# Reshaping a minibinder for a hydrogenase formation chaperone

The target is a bacterial HypC/HybG/HupF family hydrogenase formation chaperone.

Target sequence: MCLSIPSKITKIDEKNNIATVDTMGVERQASLDLIDQEVNVGDYVLIHIGFAMNKIDEKDALSSLEVYKEIIEKMEEEDRRQAILEDDACPNRG

Starting minibinder: HKERKIEIIKTLIKMEYTETELFSRLSRKISGNPELLRESRREFVKDMRFLTKAKTYYIEELNQ

Structure prediction before any mutation:
């Protein structure tokens, strides 16, 4: 999923202007070329197609992540439920 | 439980706005790079489809 979910900076490569970020347990890299704010390890940023775009406050990031996790889990649950209902057209159950 | 669903819907609306703003800003910055523009548009469409699906789900849940 490529949504602009808050991602925590875990490492900065100043030579290449690249941040390593953790997005809900998944490690990714993002270019810092387009962000207009200074960033440090521990900051939260919004990322779009590999570019950090905005820095956001930690409280807002953590709150949003809780909501994002719930949304993602629910939508994955609904996808599994829909797939099961479609497969449940099996004729031999009785 | 209704209060949480309303919070989620508000968050989804905010996410739609944020995605649109980020897409617009990025598009201006990479306007000379057609491959990046294509990738950005593809991801934007996928993200907006997910957000719309989720928002519809929670609105239906709120209304029973």
């Amino acid at each position: 999923m490529c949504l602009s979910i808050p991602s925590k900076i875990t490492k900065i490569d100043e030579k290449n202007n690249i941040a390593t970020v953790d997005t809900m347990g998944v490690e990714r890299q993002a270019s810092l070329d387009l962000i207009d704010q200074e960033v440090n390890v521990g900051d939260y940023v919004l990322i779009h197609i590999g570019f950090a775009m905005n820095k956001i406050d930690e409280k807002d990031a953590l709150s949003s992540l809780e909501v994002y996790k719930e949304i993602i889990e629910k939508m994955e649950e609904e996808d599994r439920r829909q797939a099961i209902l479609e497969d449940d057209a099996c004729p031999n159950r009785g | 439980h209704k209060e949480r669903k309303i919070e989620i819907i508000k968050t989804l609306i905010k996410m739609e706005y944020t995605e649109t703003e980020l897409f617009s800003r990025l598009s201006r910055k990479i306007s000379g790079n057609p491959e990046l523009l294509r990738e950005s548009r593809r991801e934007f469409v996928k993200d907006m489809r997910f957000l719309t699906k989720a928002k519809t789900y929670y609105i239906e849940e709120l209304n029973q």

All structures and binding outcomes here are computed predictions, with no experimental measurements behind them.

## Variant 1

Changing lysine 29 to leucine and leucine 36 to tyrosine in the starting binder, our template, shifts predicted binding sharply for the worse. In the template, Lys29 touches the target's Leu34 and forms a salt bridge with its Asp36, while binder Leu36 rests against target Phe51. The variant cannot be placed reliably, so contacts cannot tell us which change is responsible.

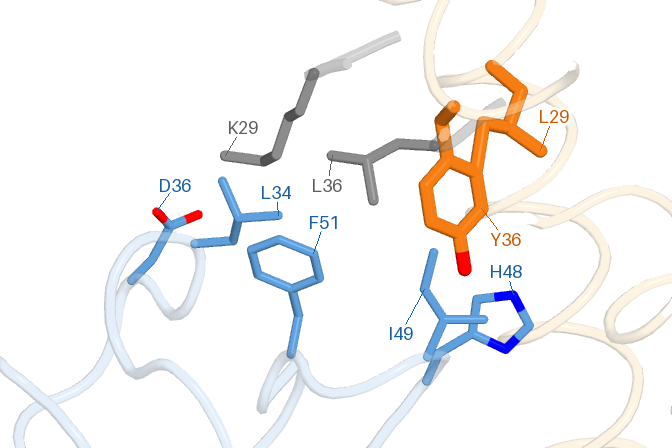
Lysine 29 to leucine and leucine 36 to tyrosine, overlaid on the template's pose, with old side chains gray, new ones orange, and target residues including Leu34, Asp36 and Phe51 blue. Dashes in these pictures mark polar contacts in a single prediction; the text follows the consensus of the predictions, so the two can differ.

## Variant 2

With arginine 25 to tyrosine and lysine 29 to tyrosine, the modelled hold on the target is far looser than the template's. The original side chains supply a hydrogen bond to target Asn54 and a salt bridge to target Asp36, respectively. Bulky rings may be poor substitutes for these flexible, charged chains, though there is no dependable pose to check.

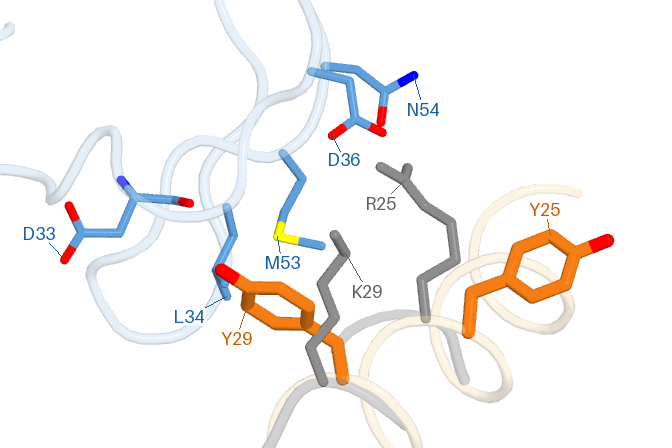
Arginine 25 and lysine 29 to tyrosine, overlaid on the template's pose near target Leu34, Asp36 and Asn54.

## Variant 3

According to the prediction, the threonine 11 to isoleucine variant binds worse than the template. Both side chains lean on target Val67, but binder Ile8 loses touch with target Glu70, and binder Tyr58 with target Lys74. The larger residue may nudge the helices out of place.

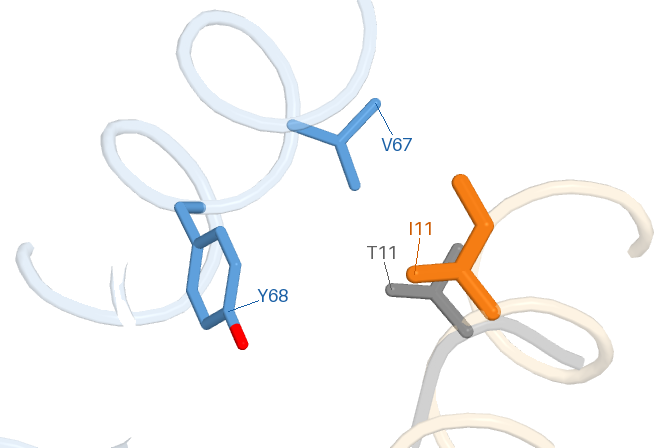
Threonine 11 to isoleucine beside target Val67 and Tyr68.

## Variant 4

Histidine 1 to serine and leucine 22 to valine send predicted affinity up. Binder position 1 makes no lasting target contact in either form. On the first helix, Leu22 touches the target's Met53, whereas Val22 meets its His48 as well. A better fit for the shorter side chain is plausible, although neither change is tested alone. Both enter the template.

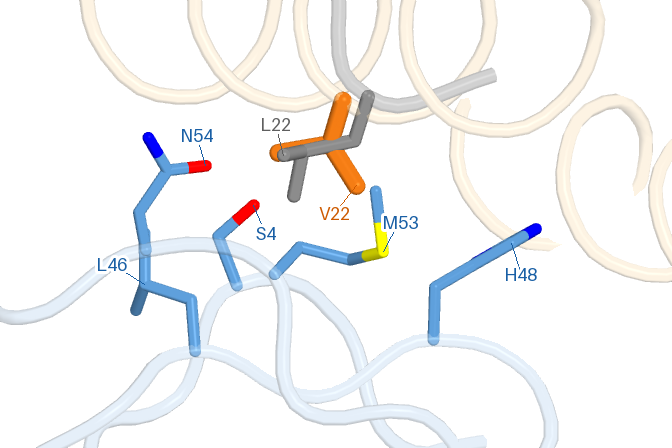
Leucine 22 to valine near target Leu46, His48 and Met53.

## Variant 5

Against the new template, leucine 12 to asparagine and glutamate 39 to aspartate confer greatly diminished predicted binding. Binder Leu12 normally covers target Ile71, and binder Glu39 lies against target Ile49. The variant has no trustworthy pose. Putting a polar amide into a hydrophobic contact may be costly, but the shortened acid could also contribute.

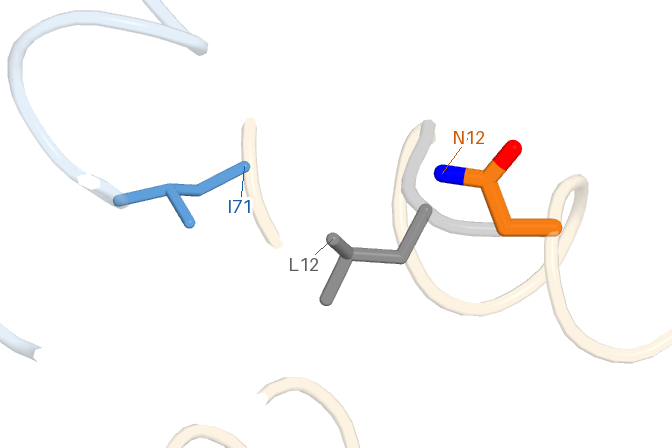
Leucine 12 to asparagine, overlaid on the template's pose beside target Ile71.

## Variant 6

Placed in the template, glutamate 19 to glutamine and valine 22 to alanine shift computed binding unfavorably. Binder Gln19 keeps the hydrogen bond to the backbone of target Ser4, but loses the one to its side chain and the contact with target Leu3. Binder Ala22 reaches the target's Met53 but no longer its His48. Either set of losses could explain the decline.

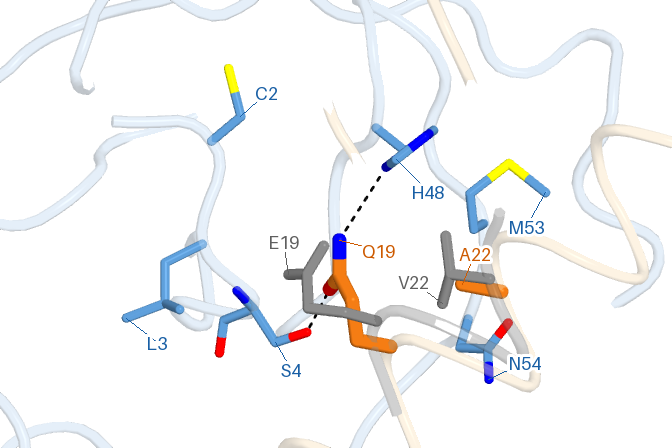
Glutamate 19 to glutamine and valine 22 to alanine near target Leu3, Ser4, His48 and Met53.

## Variant 7

With isoleucine 8 to arginine and lysine 29 to alanine, the predicted hold is about as firm as the template's. Binder Ile8 sits against the target's Glu70 and Ile71, while arginine touches its Val67 and forms salt bridges with its Glu66 and Glu70. Binder Ala29 keeps the target's Leu34 but gives up its Met53 and Asp36. Gains and losses may cancel, and the template stays.

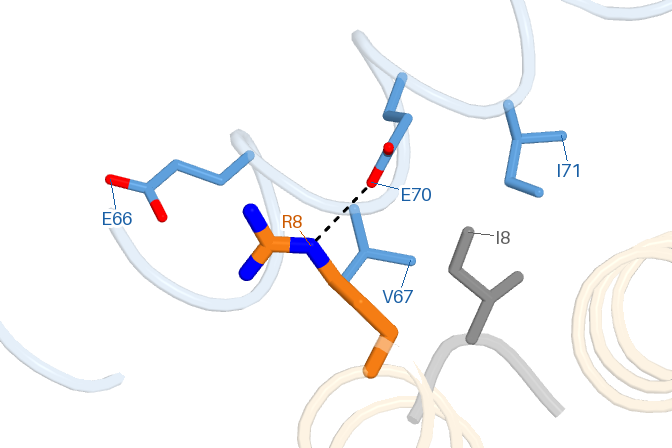
Isoleucine 8 to arginine among target Glu66, Val67, Glu70 and Ile71.

## Variant 8

The variant combining methionine 15 to tyrosine and glutamate 43 to aspartate is predicted to bind worse than the template. Binder Tyr15 retains the target's Tyr68 and adds a hydrogen bond to its Ser64 backbone. Binder Asp43 retains the target's Ile49 and bonds to its His48. Meanwhile, binder Leu36 leaves target Phe51. The new bonds may not repay that loss and the cost of stripping water from polar groups.

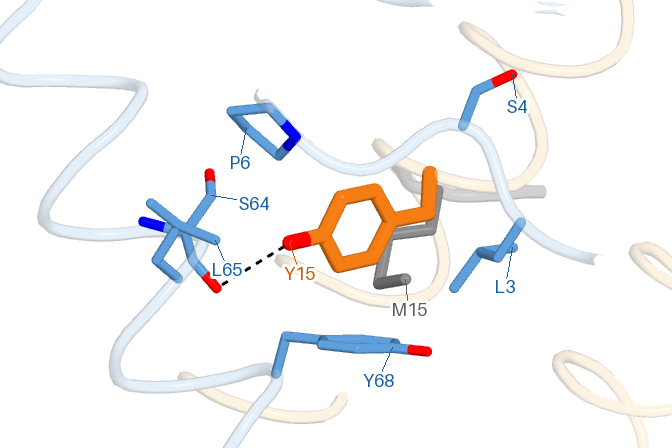
Methionine 15 to tyrosine near target Ser64 and Tyr68.

## Variant 9

Glutamate 43 to phenylalanine raises predicted affinity. From the binder's second helix, the glutamate touches only target Ile49. The ring also reaches the target's Met1, Cys2 and the loop from Asp88 to Pro91, apparently giving these segments a broad nonpolar surface to gather around.

Salt bridges also appear from binder Glu39 to target Arg93 and from binder Arg42 to target Asp88, while binder Val22 picks up target Leu46. Phe43 joins the template.

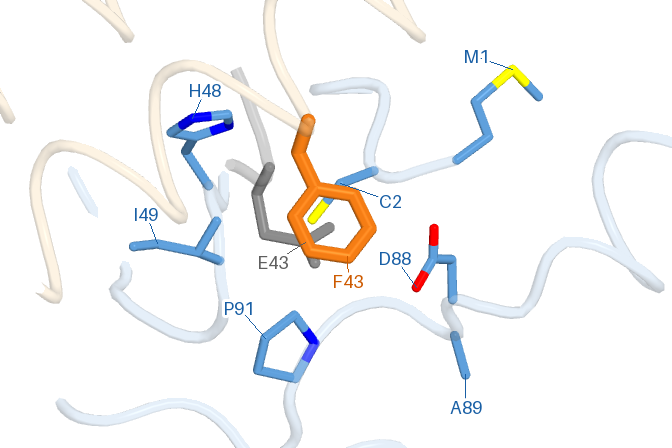
Glutamate 43 to phenylalanine among target Met1, Cys2, Ile49, Asp88, Ala89 and Pro91.

## Variant 10

Phenylalanine 50 to tryptophan and lysine 53 to arginine confer improved predicted binding over the template. Both second-helix positions keep their partners: the ring lies among target Met1, Leu3, Ile71, Ile72 and Met75, and the basic residue touches target Met75 and pairs with target Asp79. Binder Phe43 even loses target Met1, so the contacts alone do not explain the gain. The larger ring may fill its hydrophobic site better, but neither change is isolated. Both are carried forward.

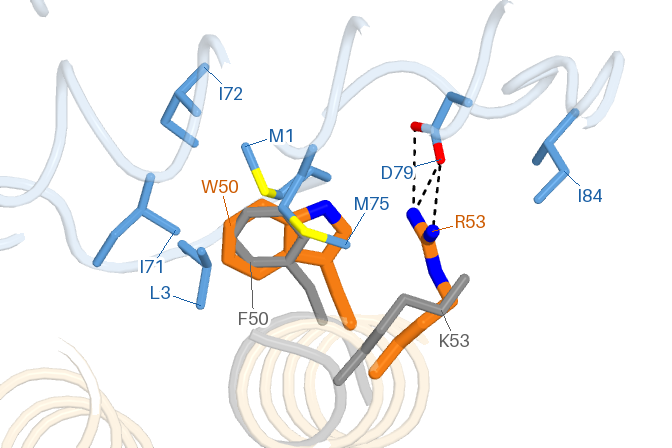
Phenylalanine 50 to tryptophan and lysine 53 to arginine near target Leu3, Ile71, Met75 and Asp79.

## Variant 11

Isoleucine 8 to valine and threonine 18 to asparagine leave modelled binding about where it was. Binder Val8 keeps the target's Ile71 and trades its Glu70 for Val67. Binder Asn18 settles against target Leu46, which threonine only grazes. Lost hydrogen bonds to the target's Ser4 and Asn54 may offset this, and neither change is kept.

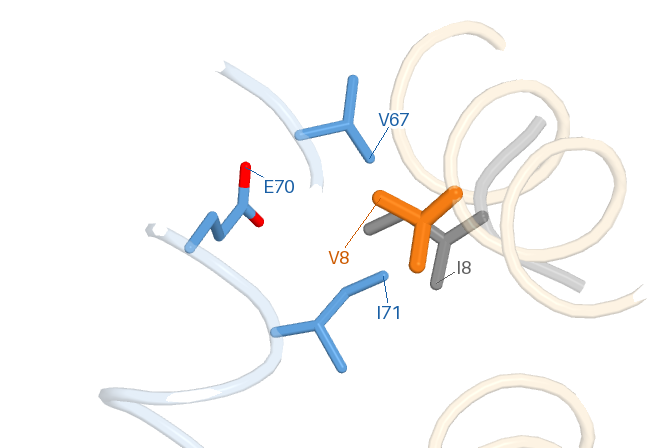
Isoleucine 8 to valine beside target Val67, Glu70 and Ile71.

## Variant 12

With arginine 25 to tryptophan and lysine 29 to glutamate, the expected hold is far looser than the template's. Binder Trp25 still meets target Met53 but loses the hydrogen bond to target Asn54. Binder Glu29 still touches the target's Leu34, but forfeits the bond to that backbone, the Met53 contact and the Asp36 salt bridge. Repulsion between the two acids may add to the damage.

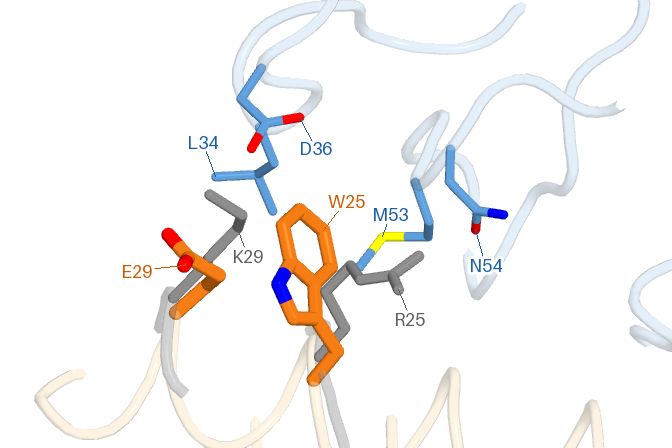
Arginine 25 to tryptophan and lysine 29 to glutamate near target Leu34, Asp36, Met53 and Asn54.

## Variant 13

According to the prediction, the tyrosine 57 to phenylalanine variant binds much like the template. Either ring lies along target Lys74, Met75 and Glu78, which suggests that the hydroxyl contributes little. The template keeps Tyr57.

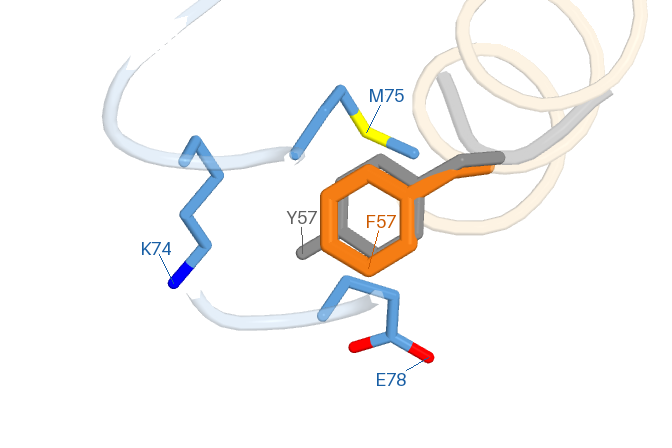
Tyrosine 57 to phenylalanine against target Lys74, Met75 and Glu78.

## Variant 14

Threonine 11 to isoleucine and phenylalanine 43 to glutamate send predicted affinity steeply down. Binder Ile11 stays on target Val67, but Glu43 keeps only the target's Ile49, releasing its Cys2 and the Asp88 to Pro91 loop. Both changes probably hurt, since variants 3 and 9 each favor the template's residue on its own.

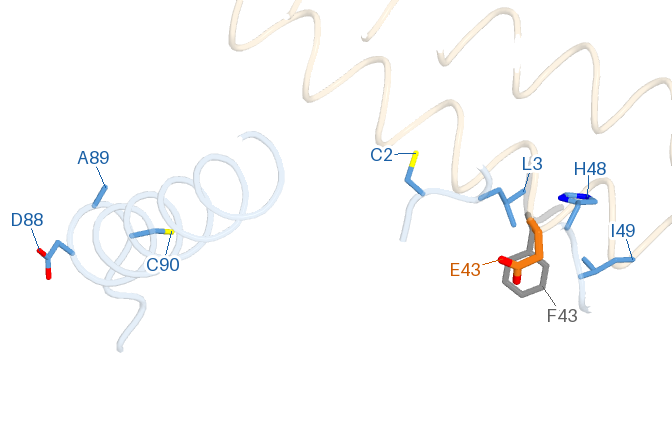
Phenylalanine 43 to glutamate near target Cys2, Ile49, Asp88, Ala89 and Cys90.

## Variant 15

Judged against the template, lysine 29 to threonine and alanine 54 to proline confer much weaker predicted binding. No reliable bound arrangement emerges. Threonine lacks the charge and reach that lysine brings to target Asp36. Binder Ala54 meets target Met75 from within the second helix, which proline could distort because it cannot donate a backbone hydrogen bond.

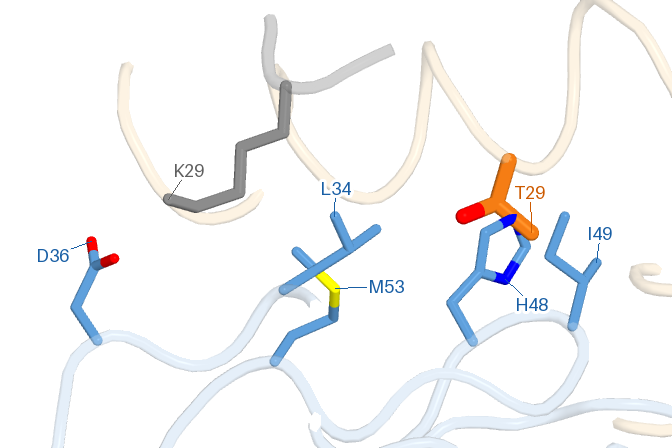
Lysine 29 to threonine, overlaid on the template's pose near target Leu34, Asp36 and Met53.

## Variant 16

Placed in the template, arginine 4 to histidine and isoleucine 8 to arginine shift predicted binding unfavorably. Binder His4 offers target Glu70 a hydrogen bond in place of a salt bridge, and Arg8 takes over the charge pairing. However, binder positions 8 and 12 both leave target Ile71 for Val67, and binder Trp50 loses target Ile72. Poorer hydrophobic packing may matter, but variant 7 tolerates Arg8 alongside a different change, so it cannot take the blame alone.

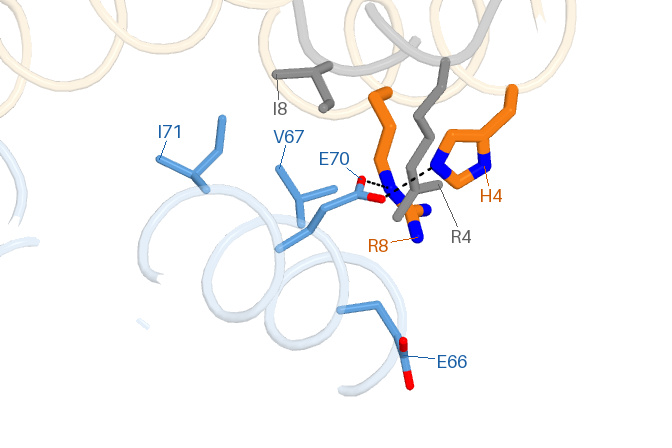
Arginine 4 to histidine and isoleucine 8 to arginine near target Glu66, Val67, Glu70 and Ile71.

## What this target wants

The best design is variant 10, predicted to bind far better than the start, with a confidently modelled interface. It carries histidine 1 to serine, leucine 22 to valine, glutamate 43 to phenylalanine, phenylalanine 50 to tryptophan and lysine 53 to arginine.

Final sequence: SKERKIEIIKTLIKMEYTETEVFSRLSRKISGNPELLRESRRFFVKDMRWLTRAKTYYIEELNQ

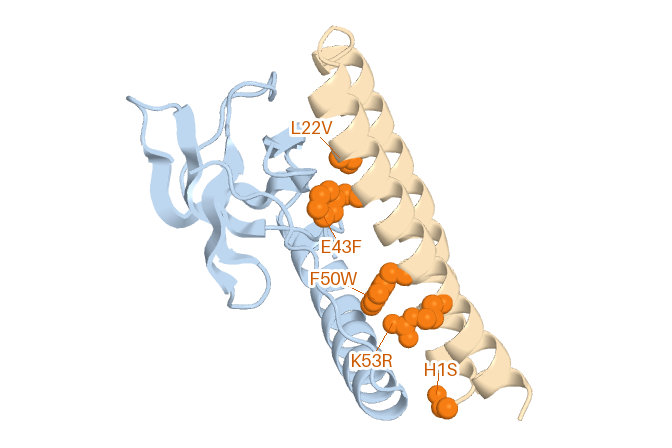
The final complex, with the target pale blue, the binder pale orange and side chains that differ from the start as orange spheres.

The predictions favor aromatic residues along the binder's second helix. Phe43 has the clearest support, bridging the target's Cys2, Ile49 and Asp88 to Pro91 loop. Trp50 covers the hydrophobic patch around target Leu3, Ile71 and Met75, and is favored together with Arg53, which pairs with target Asp79. At binder position 57, tyrosine or phenylalanine serves.

On the first helix, the favored pattern has nonpolar residues at 8 and 12 over target Ile71, threonine at 11, methionine at 15 and a compact valine at 22. Polar anchors complete it, with binder Arg4, Glu19, Arg25 and Lys29 meeting target Glu70, Ser4, Asn54 and Asp36, respectively.

The predictions argue against isoleucine at binder position 11 and an acid at 43. Paired changes suggest, less certainly, avoiding a polar residue at 12, bulky rings at 25, a negative charge at 29 and proline at 54. They also show that an added hydrogen bond or salt bridge need not help when existing packing is lost along the way.